# Fitting a minibinder to 6-carboxy-5,6,7,8-tetrahydropterin synthase

The starting design is a 91-residue minibinder that lays a strand and a helix against its target, 6-carboxy-5,6,7,8-tetrahydropterin synthase from Actinomycetes. All structures and binding effects here are computed, not measured in a laboratory.

Target sequence: MFEITKRFTIEAAHFLPLVPDQHPCANMHGHSYVVEVSVAGELDEYGWVMDFAEIGSVFEPIRTLLDHRLLNDVAGLENPTSEIMSQWIFESMRPNVPRLAWVKVSETATSSSTYRPG

Starting design: GFYDDFYSSEEMEELLEELRNLELPNGYKVSDVKVKYDEEEEEYRILIEVKDEKGKIVGIFHVFVSEFLSPPIEDVIELAKVILDHIEKLR

A model of the two together, with the target as the first chain:
Amino acid sequence: MFEITKRFTIEAAHFLPLVPDQHPCANMHGHSYVVEVSVAGELDEYGWVMDFAEIGSVFEPIRTLLDHRLLNDVAGLENPTSEIMSQWIFESMRPNVPRLAWVKVSETATSSSTYRPG
Amino acid sequence: GFYDDFYSSEEMEELLEELRNLELPNGYKVSDVKVKYDEEEEEYRILIEVKDEKGKIVGIFHVFVSEFLSPPIEDVIELAKVILDHIEKLR
């Protein structure tokens, strides 16, 4: 059993509408997000779990929706915590990547959220 | 300085000029941009100061930029424009 990971970057703005008004995250701000996606499986005849280029192709529509956008304007991301982002991205990719294992979203160098289906 | 030029003076002037040229609602204008390094988060912050027509600060907006990703200034400019285009959505 192998697990492969591909990393993407997205520049986006957000605010967290459910936190108290005085919380810093209530104010709109921008991040360079890192999105990591992981696919698990056995090796094929080439010694691959999956072609990384195919993972990139499945992610590209997601990049188009999120990159340089206000995340709060995207359906399903009205409260765009990194937790909700990771789940949203996972569910968006899963129909085209059946062996998708998890999605991880990092807002900073020191913090991240990972969604794994249960 | 010790928090040295993550973006060059020319890049920061380009950022400020691009943002000052935006037509913002309510007579708001971008008055300053600064770069600060946050050692705890290991990230640079671009601070975008906006004032009203009376010179009162109405907001300071942050773009967090990882020194390891080092996005080109054009990406930062465009993200700042997204934030400023939505300035009235914050309540």

The binder's strand 3 pairs backbones with target G30 and S32. Its helix 2 runs from target H68, across A13, to M28 and D73, while its loops reach target T9, V34 and T110. Each variant is compared with the parent, the best design so far.

## Helix 2, strand 3 and the loop between them

Q: Binder L79, in helix 2, nestles against target E11, A12, A13 and G30. What does L79→E do?

A: It ranks far worse, and the parent stays. The variant cannot be placed on the target with confidence. Glutamate probably buries a charge where leucine fits snugly, and target E11 may repel it too.

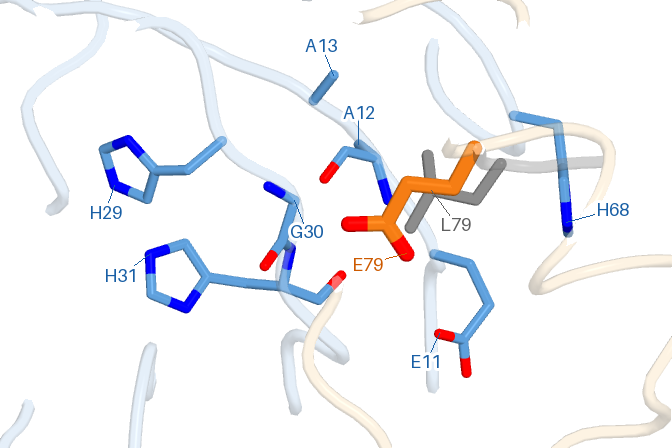
L79→E, laid onto the parent's pose near target E11, A12, A13 and G30, with the old side chain gray, the new one orange and target residues blue. In every panel, a dashed line is a polar contact in that particular model; the description keeps to bonds found in a majority of the models.

Q: Binder H62, in strand 3, pairs its backbone with target G30. How does H62→E fare?

A: It is computed to be favorable and becomes the parent. The backbone pairing is unchanged, so the contacts do not explain the gain.

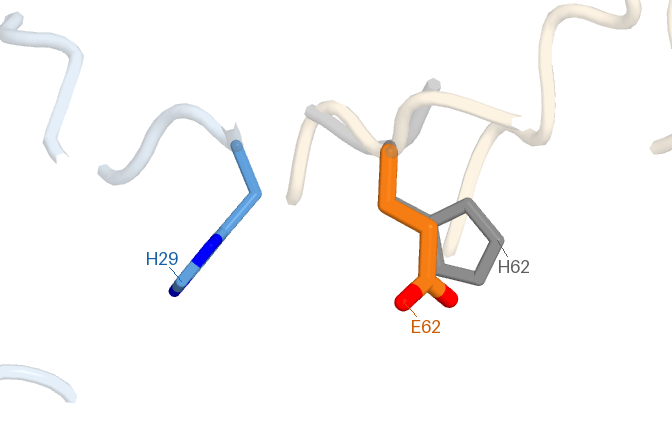
H62→E beside target H29.

Q: Binder L69 reaches from a loop to target T9 and V34. What follows from L69→V?

A: The ranking holds about level, and the parent stays. Valine keeps target T9 and trades V34 for S32. Binder P71 gains target E11, while binder L90 loses target F15, so these shifts may offset one another.

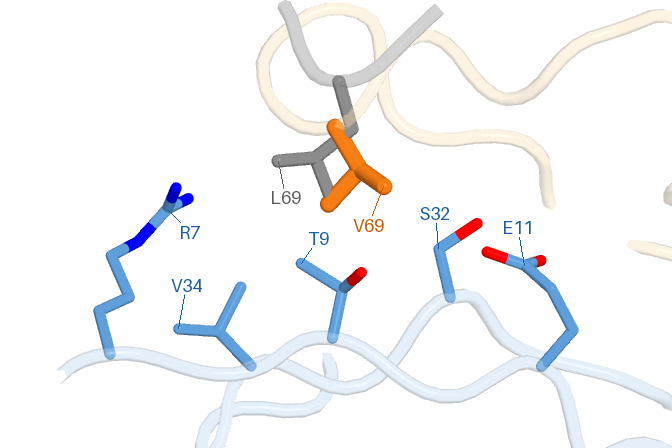
L69→V near target T9, S32 and V34.

Q: Binder E62 pairs with target G30, and binder L79 covers target E11, A12, A13 and G30. What about E62→L + L79→I?

A: The pair is predicted to diminish binding sharply and is dropped. L62 keeps the pairing, but I79 reaches only target E11, and binder D75 loses its backbone hydrogen bond to target H68. Isoleucine branches close to the backbone and may fit poorly here, though losing E62 could also contribute.

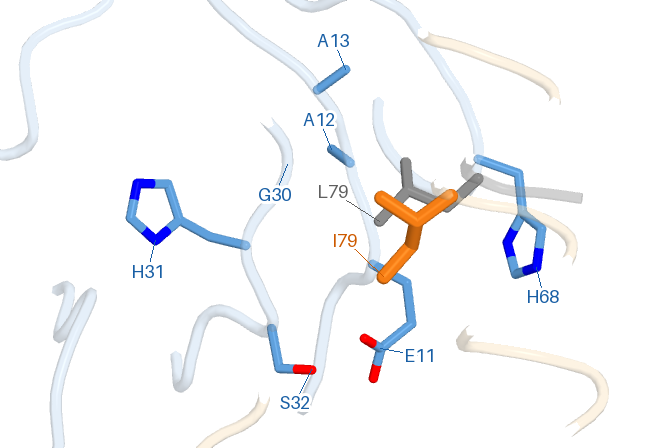
L79→I near target E11, A12, A13 and G30.

Q: Binder F64, in strand 3, lies against target H29 and H31 and pairs with G30. Binder F68, in the next loop, grazes target R7. How does F64→M + F68→M compare?

A: It is computed to be about neutral, so the parent stays. M64 keeps the same partners, and M68 makes no lasting contact. Flexible, nonpolar methionine seems able to cover the histidines as the ring does.

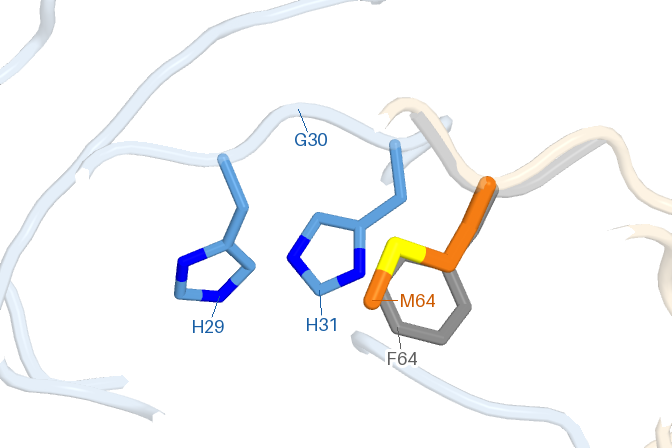
F64→M beside target H29, G30 and H31.

Q: Binder F68 only brushes target R7. Binder H86, in helix 2, touches target M28 and L70 and hydrogen-bonds to D73. What comes of F68→E + H86→N?

A: This variant ranks better and becomes the parent. E68 still only brushes target R7, while N86 keeps target M28 and L70 but loses the bond to D73. Glutamate may suit the nearby arginine, but the contacts show no clear cause, and neither mutation can be credited alone.

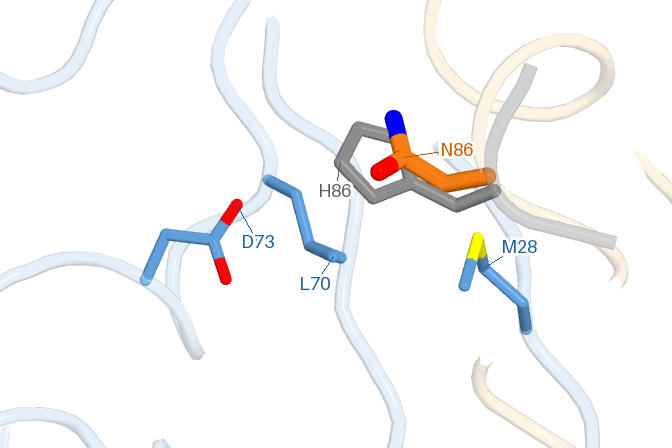
H86→N near target M28, L70 and D73.

## The E41 loop and the strands

Q: Binder E41 sits in a loop against target T108 and T110, hydrogen-bonding to both and to the backbone of A109 and T110. What does E41→K do?

A: It is computed to be unfavorable and is discarded. Lysine merely rests against target T108. The likely reason is that a carboxylate accepts hydrogen bonds from hydroxyl and backbone NH groups, which lysine's side chain cannot do.

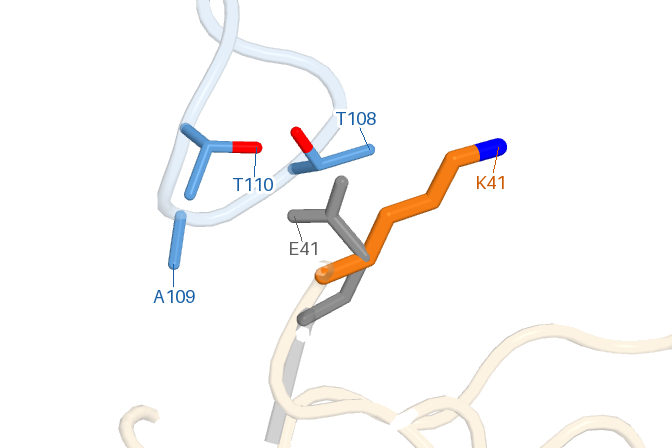
E41→K beside target T108, A109 and T110.

Q: Binder E43, in strand 2, has no lasting target contact in this parent. Binder F64 covers target H29 and H31. How does E43→K + F64→W fare?

A: It ranks worse, and the parent stays. K43 makes no lasting contact, and W64 keeps phenylalanine's partners. Binder E68, L69 and P71 gain contacts, but binder E41 loses its hold on target T108 and A109. The larger ring or the reversed charge may shift that loop.

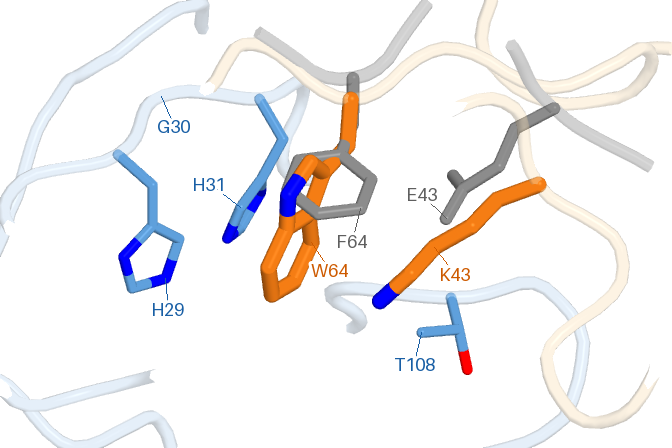
F64→W + E43→K near target H29, G30, H31 and T108.

Q: Binder F61, in strand 3, makes only glancing contact with target M28. What is the effect of F61→Y?

A: It is predicted to boost binding and becomes the parent. Tyrosine settles against target N27, and the backbone of binder I60 gains a hydrogen bond to that residue, although binder N86 leaves target M28. The more polar ring may suit the asparagine and help seat the strand.

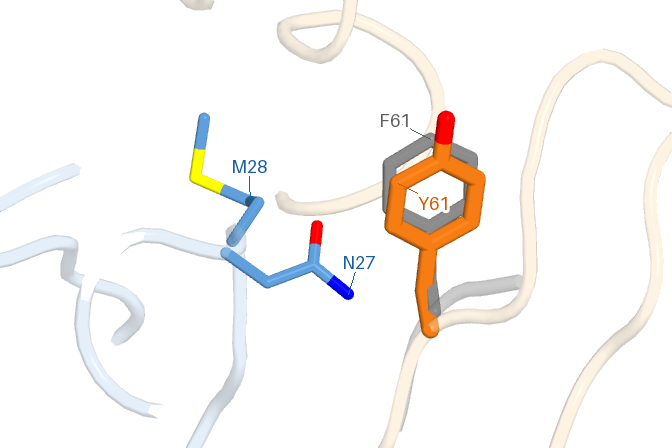
F61→Y beside target N27 and M28.

## Mid-helix and the strands

Q: Binder V82, in helix 2, leans on target R69. What happens with V82→E?

A: It ranks worse and is dropped. Glutamate keeps target R69 and adds a hydrogen bond to the backbone of target L70, but forms no salt bridge. Stripping water from the charge may cost more than that bond returns.

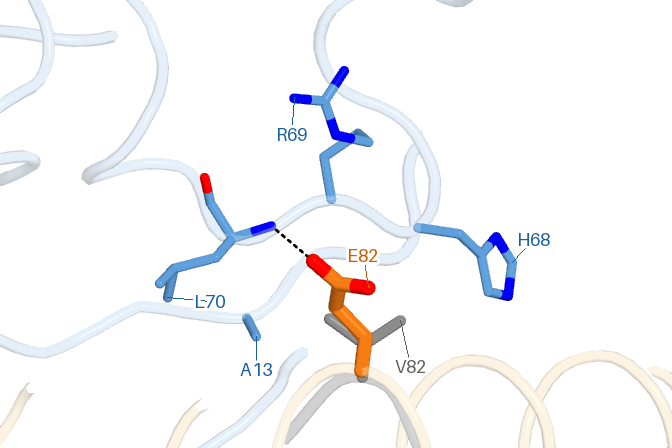
V82→E near target H68, R69 and L70.

Q: Binder E62 pairs with target G30, and binder E78, in helix 2, rests against target H68. What about E62→Y + E78→T?

A: The pair is computed to be unfavorable, so the parent stays. Both contacts persist, leaving the decline unexplained. Giving up E62 may matter, given its earlier advantage over histidine, but threonine's branched side chain also suits helices less well.

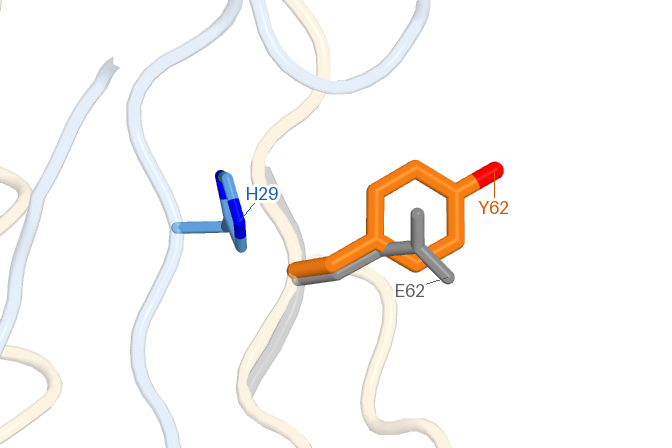
E62→Y beside target H29.

Q: With binder E78 still against target H68, what does E78→R alone do?

A: Predicted binding hardly changes, and the parent stays. Arginine also rests against target H68, suggesting that the sign of the charge matters little here.

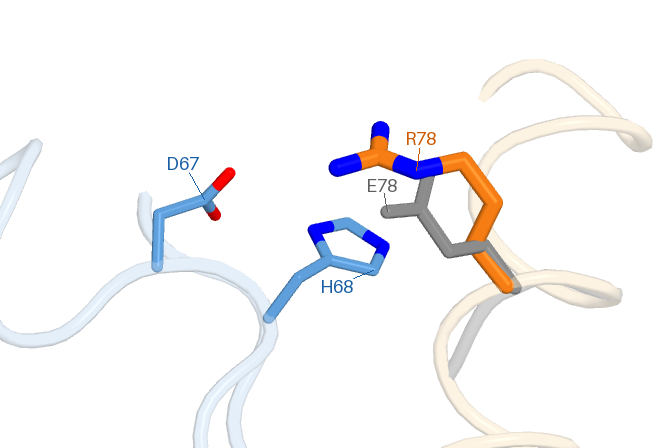
E78→R near target D67 and H68.

Q: Binder K29, in strand 1, has no sustained contact with the target. How does K29→R compare?

A: It ranks about the same and is not kept. Arginine preserves the charge and likewise stays off the target, which probably explains the tie.

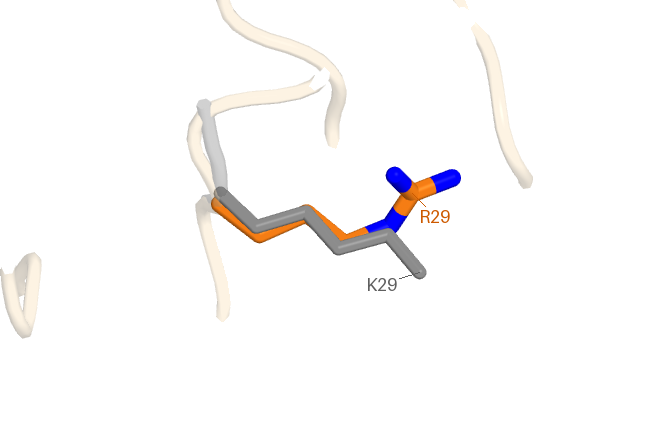
K29→R, with no target residue close enough to be drawn.

## Helix 2 and its flanks

Q: Binder L69 touches target T9 and V34, and binder L90, at the end of helix 2, touches target F15 and M28. What follows from L69→V + L90→P?

A: The pair is computed to be roughly neutral, and the parent stays. Valine again trades target V34 for S32, and proline only skims target F15. Binder E41 and I60 lose hydrogen bonds, while binder F64 and R91 gain bonds to the backbone of target S32 and P17, respectively, which may compensate. So near the chain's end, proline has little helix to disrupt.

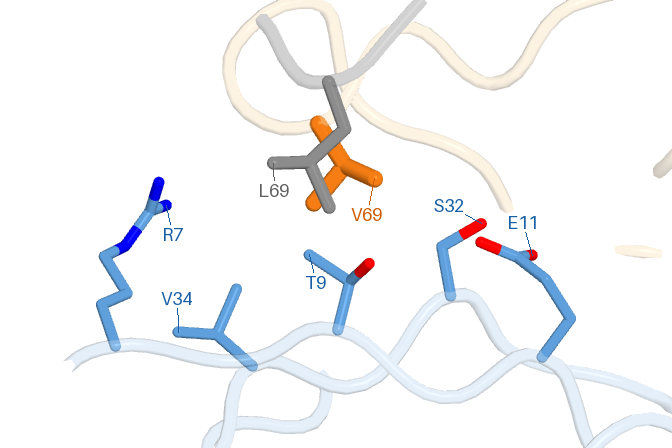
L69→V near target T9, S32 and V34.

Q: Binder I83, in helix 2, sits against target M28 and H29. What does I83→V do?

A: The ranking barely moves, so the parent stays. Valine keeps both partners and adds target A13, while binder N86 and I87 reach target M28. The helix may settle to make up for the smaller side chain.

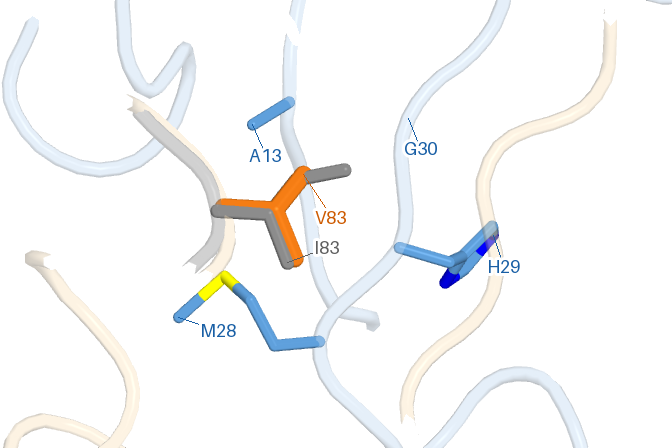
I83→V near target A13, M28 and H29.

Q: Binder S66, in strand 3, has no regular target partner. Binder D75, in helix 2, touches target H68 and makes a backbone hydrogen bond with it. How does S66→L + D75→S fare?

A: Predicted binding is about the same, and the pair is not kept. L66 reaches target T108, and S75 keeps the backbone bond and adds further hydrogen bonding to target H68. Binder E41 loses its bond to target A109 and binder E78 leaves target H68, perhaps cancelling the gains.

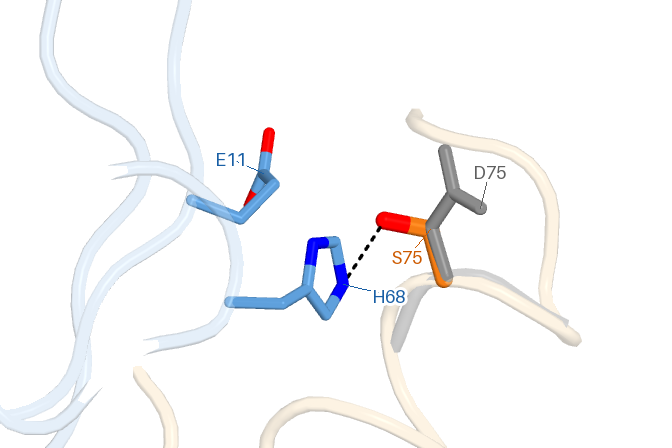
D75→S near target E11 and H68.

Q: Binder E78 meets target H68, and binder L90 meets target F15 and M28. What comes of E78→H + L90→I?

A: It ranks about level, and the parent stays. H78 keeps target H68, while I90 keeps leucine's partners and adds target N27. Both positions seem tolerant of substitution.

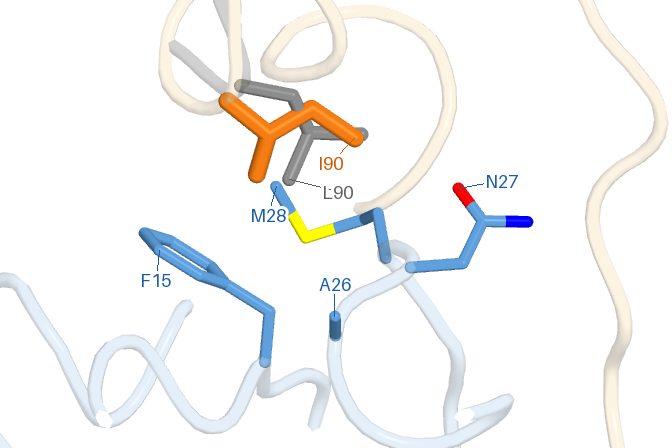
L90→I near target F15, N27 and M28.

## The whole interface

The best design is the F61→Y variant, which also carries H62→E and F68→E + H86→N. It ranks far better than the start, and its interface is predicted with confidence.

Final design: GFYDDFYSSEEMEELLEELRNLELPNGYKVSDVKVKYDEEEEEYRILIEVKDEKGKIVGIYEVFVSEELSPPIEDVIELAKVILDNIEKLR

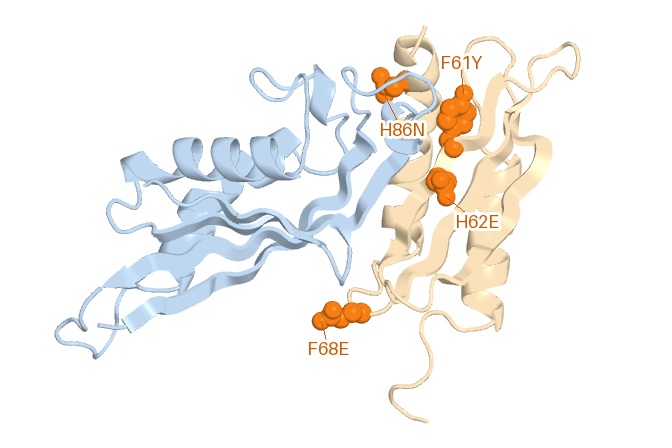
The final complex, with the target pale blue, the binder pale orange and the side chains that differ from the start as orange spheres.

## What this target wants from a binder

The predictions favor leucine at binder position 79, against target E11, A12, A13 and G30, and glutamate at binder position 41, hydrogen-bonding to target T108, A109 and T110. They favor a strand paired with target G30, carrying Y61 beside target N27, glutamate at position 62, and phenylalanine or perhaps methionine at position 64 over target H29 and H31. Along helix 2, compact nonpolar side chains suit binder positions 82 and 83, facing target R69 and M28. Binder E68 and N86 are favored as a pair, while binder positions 69, 78 and 90 appear more forgiving.

The predictions argue against glutamate at binder position 79 or 82 and lysine at 41. Binder I79, W64, K43 and replacements for E62 also call for caution, though each appears only in a losing pair. An added contact is not enough by itself: the side chain's shape and polarity must suit the surface it meets.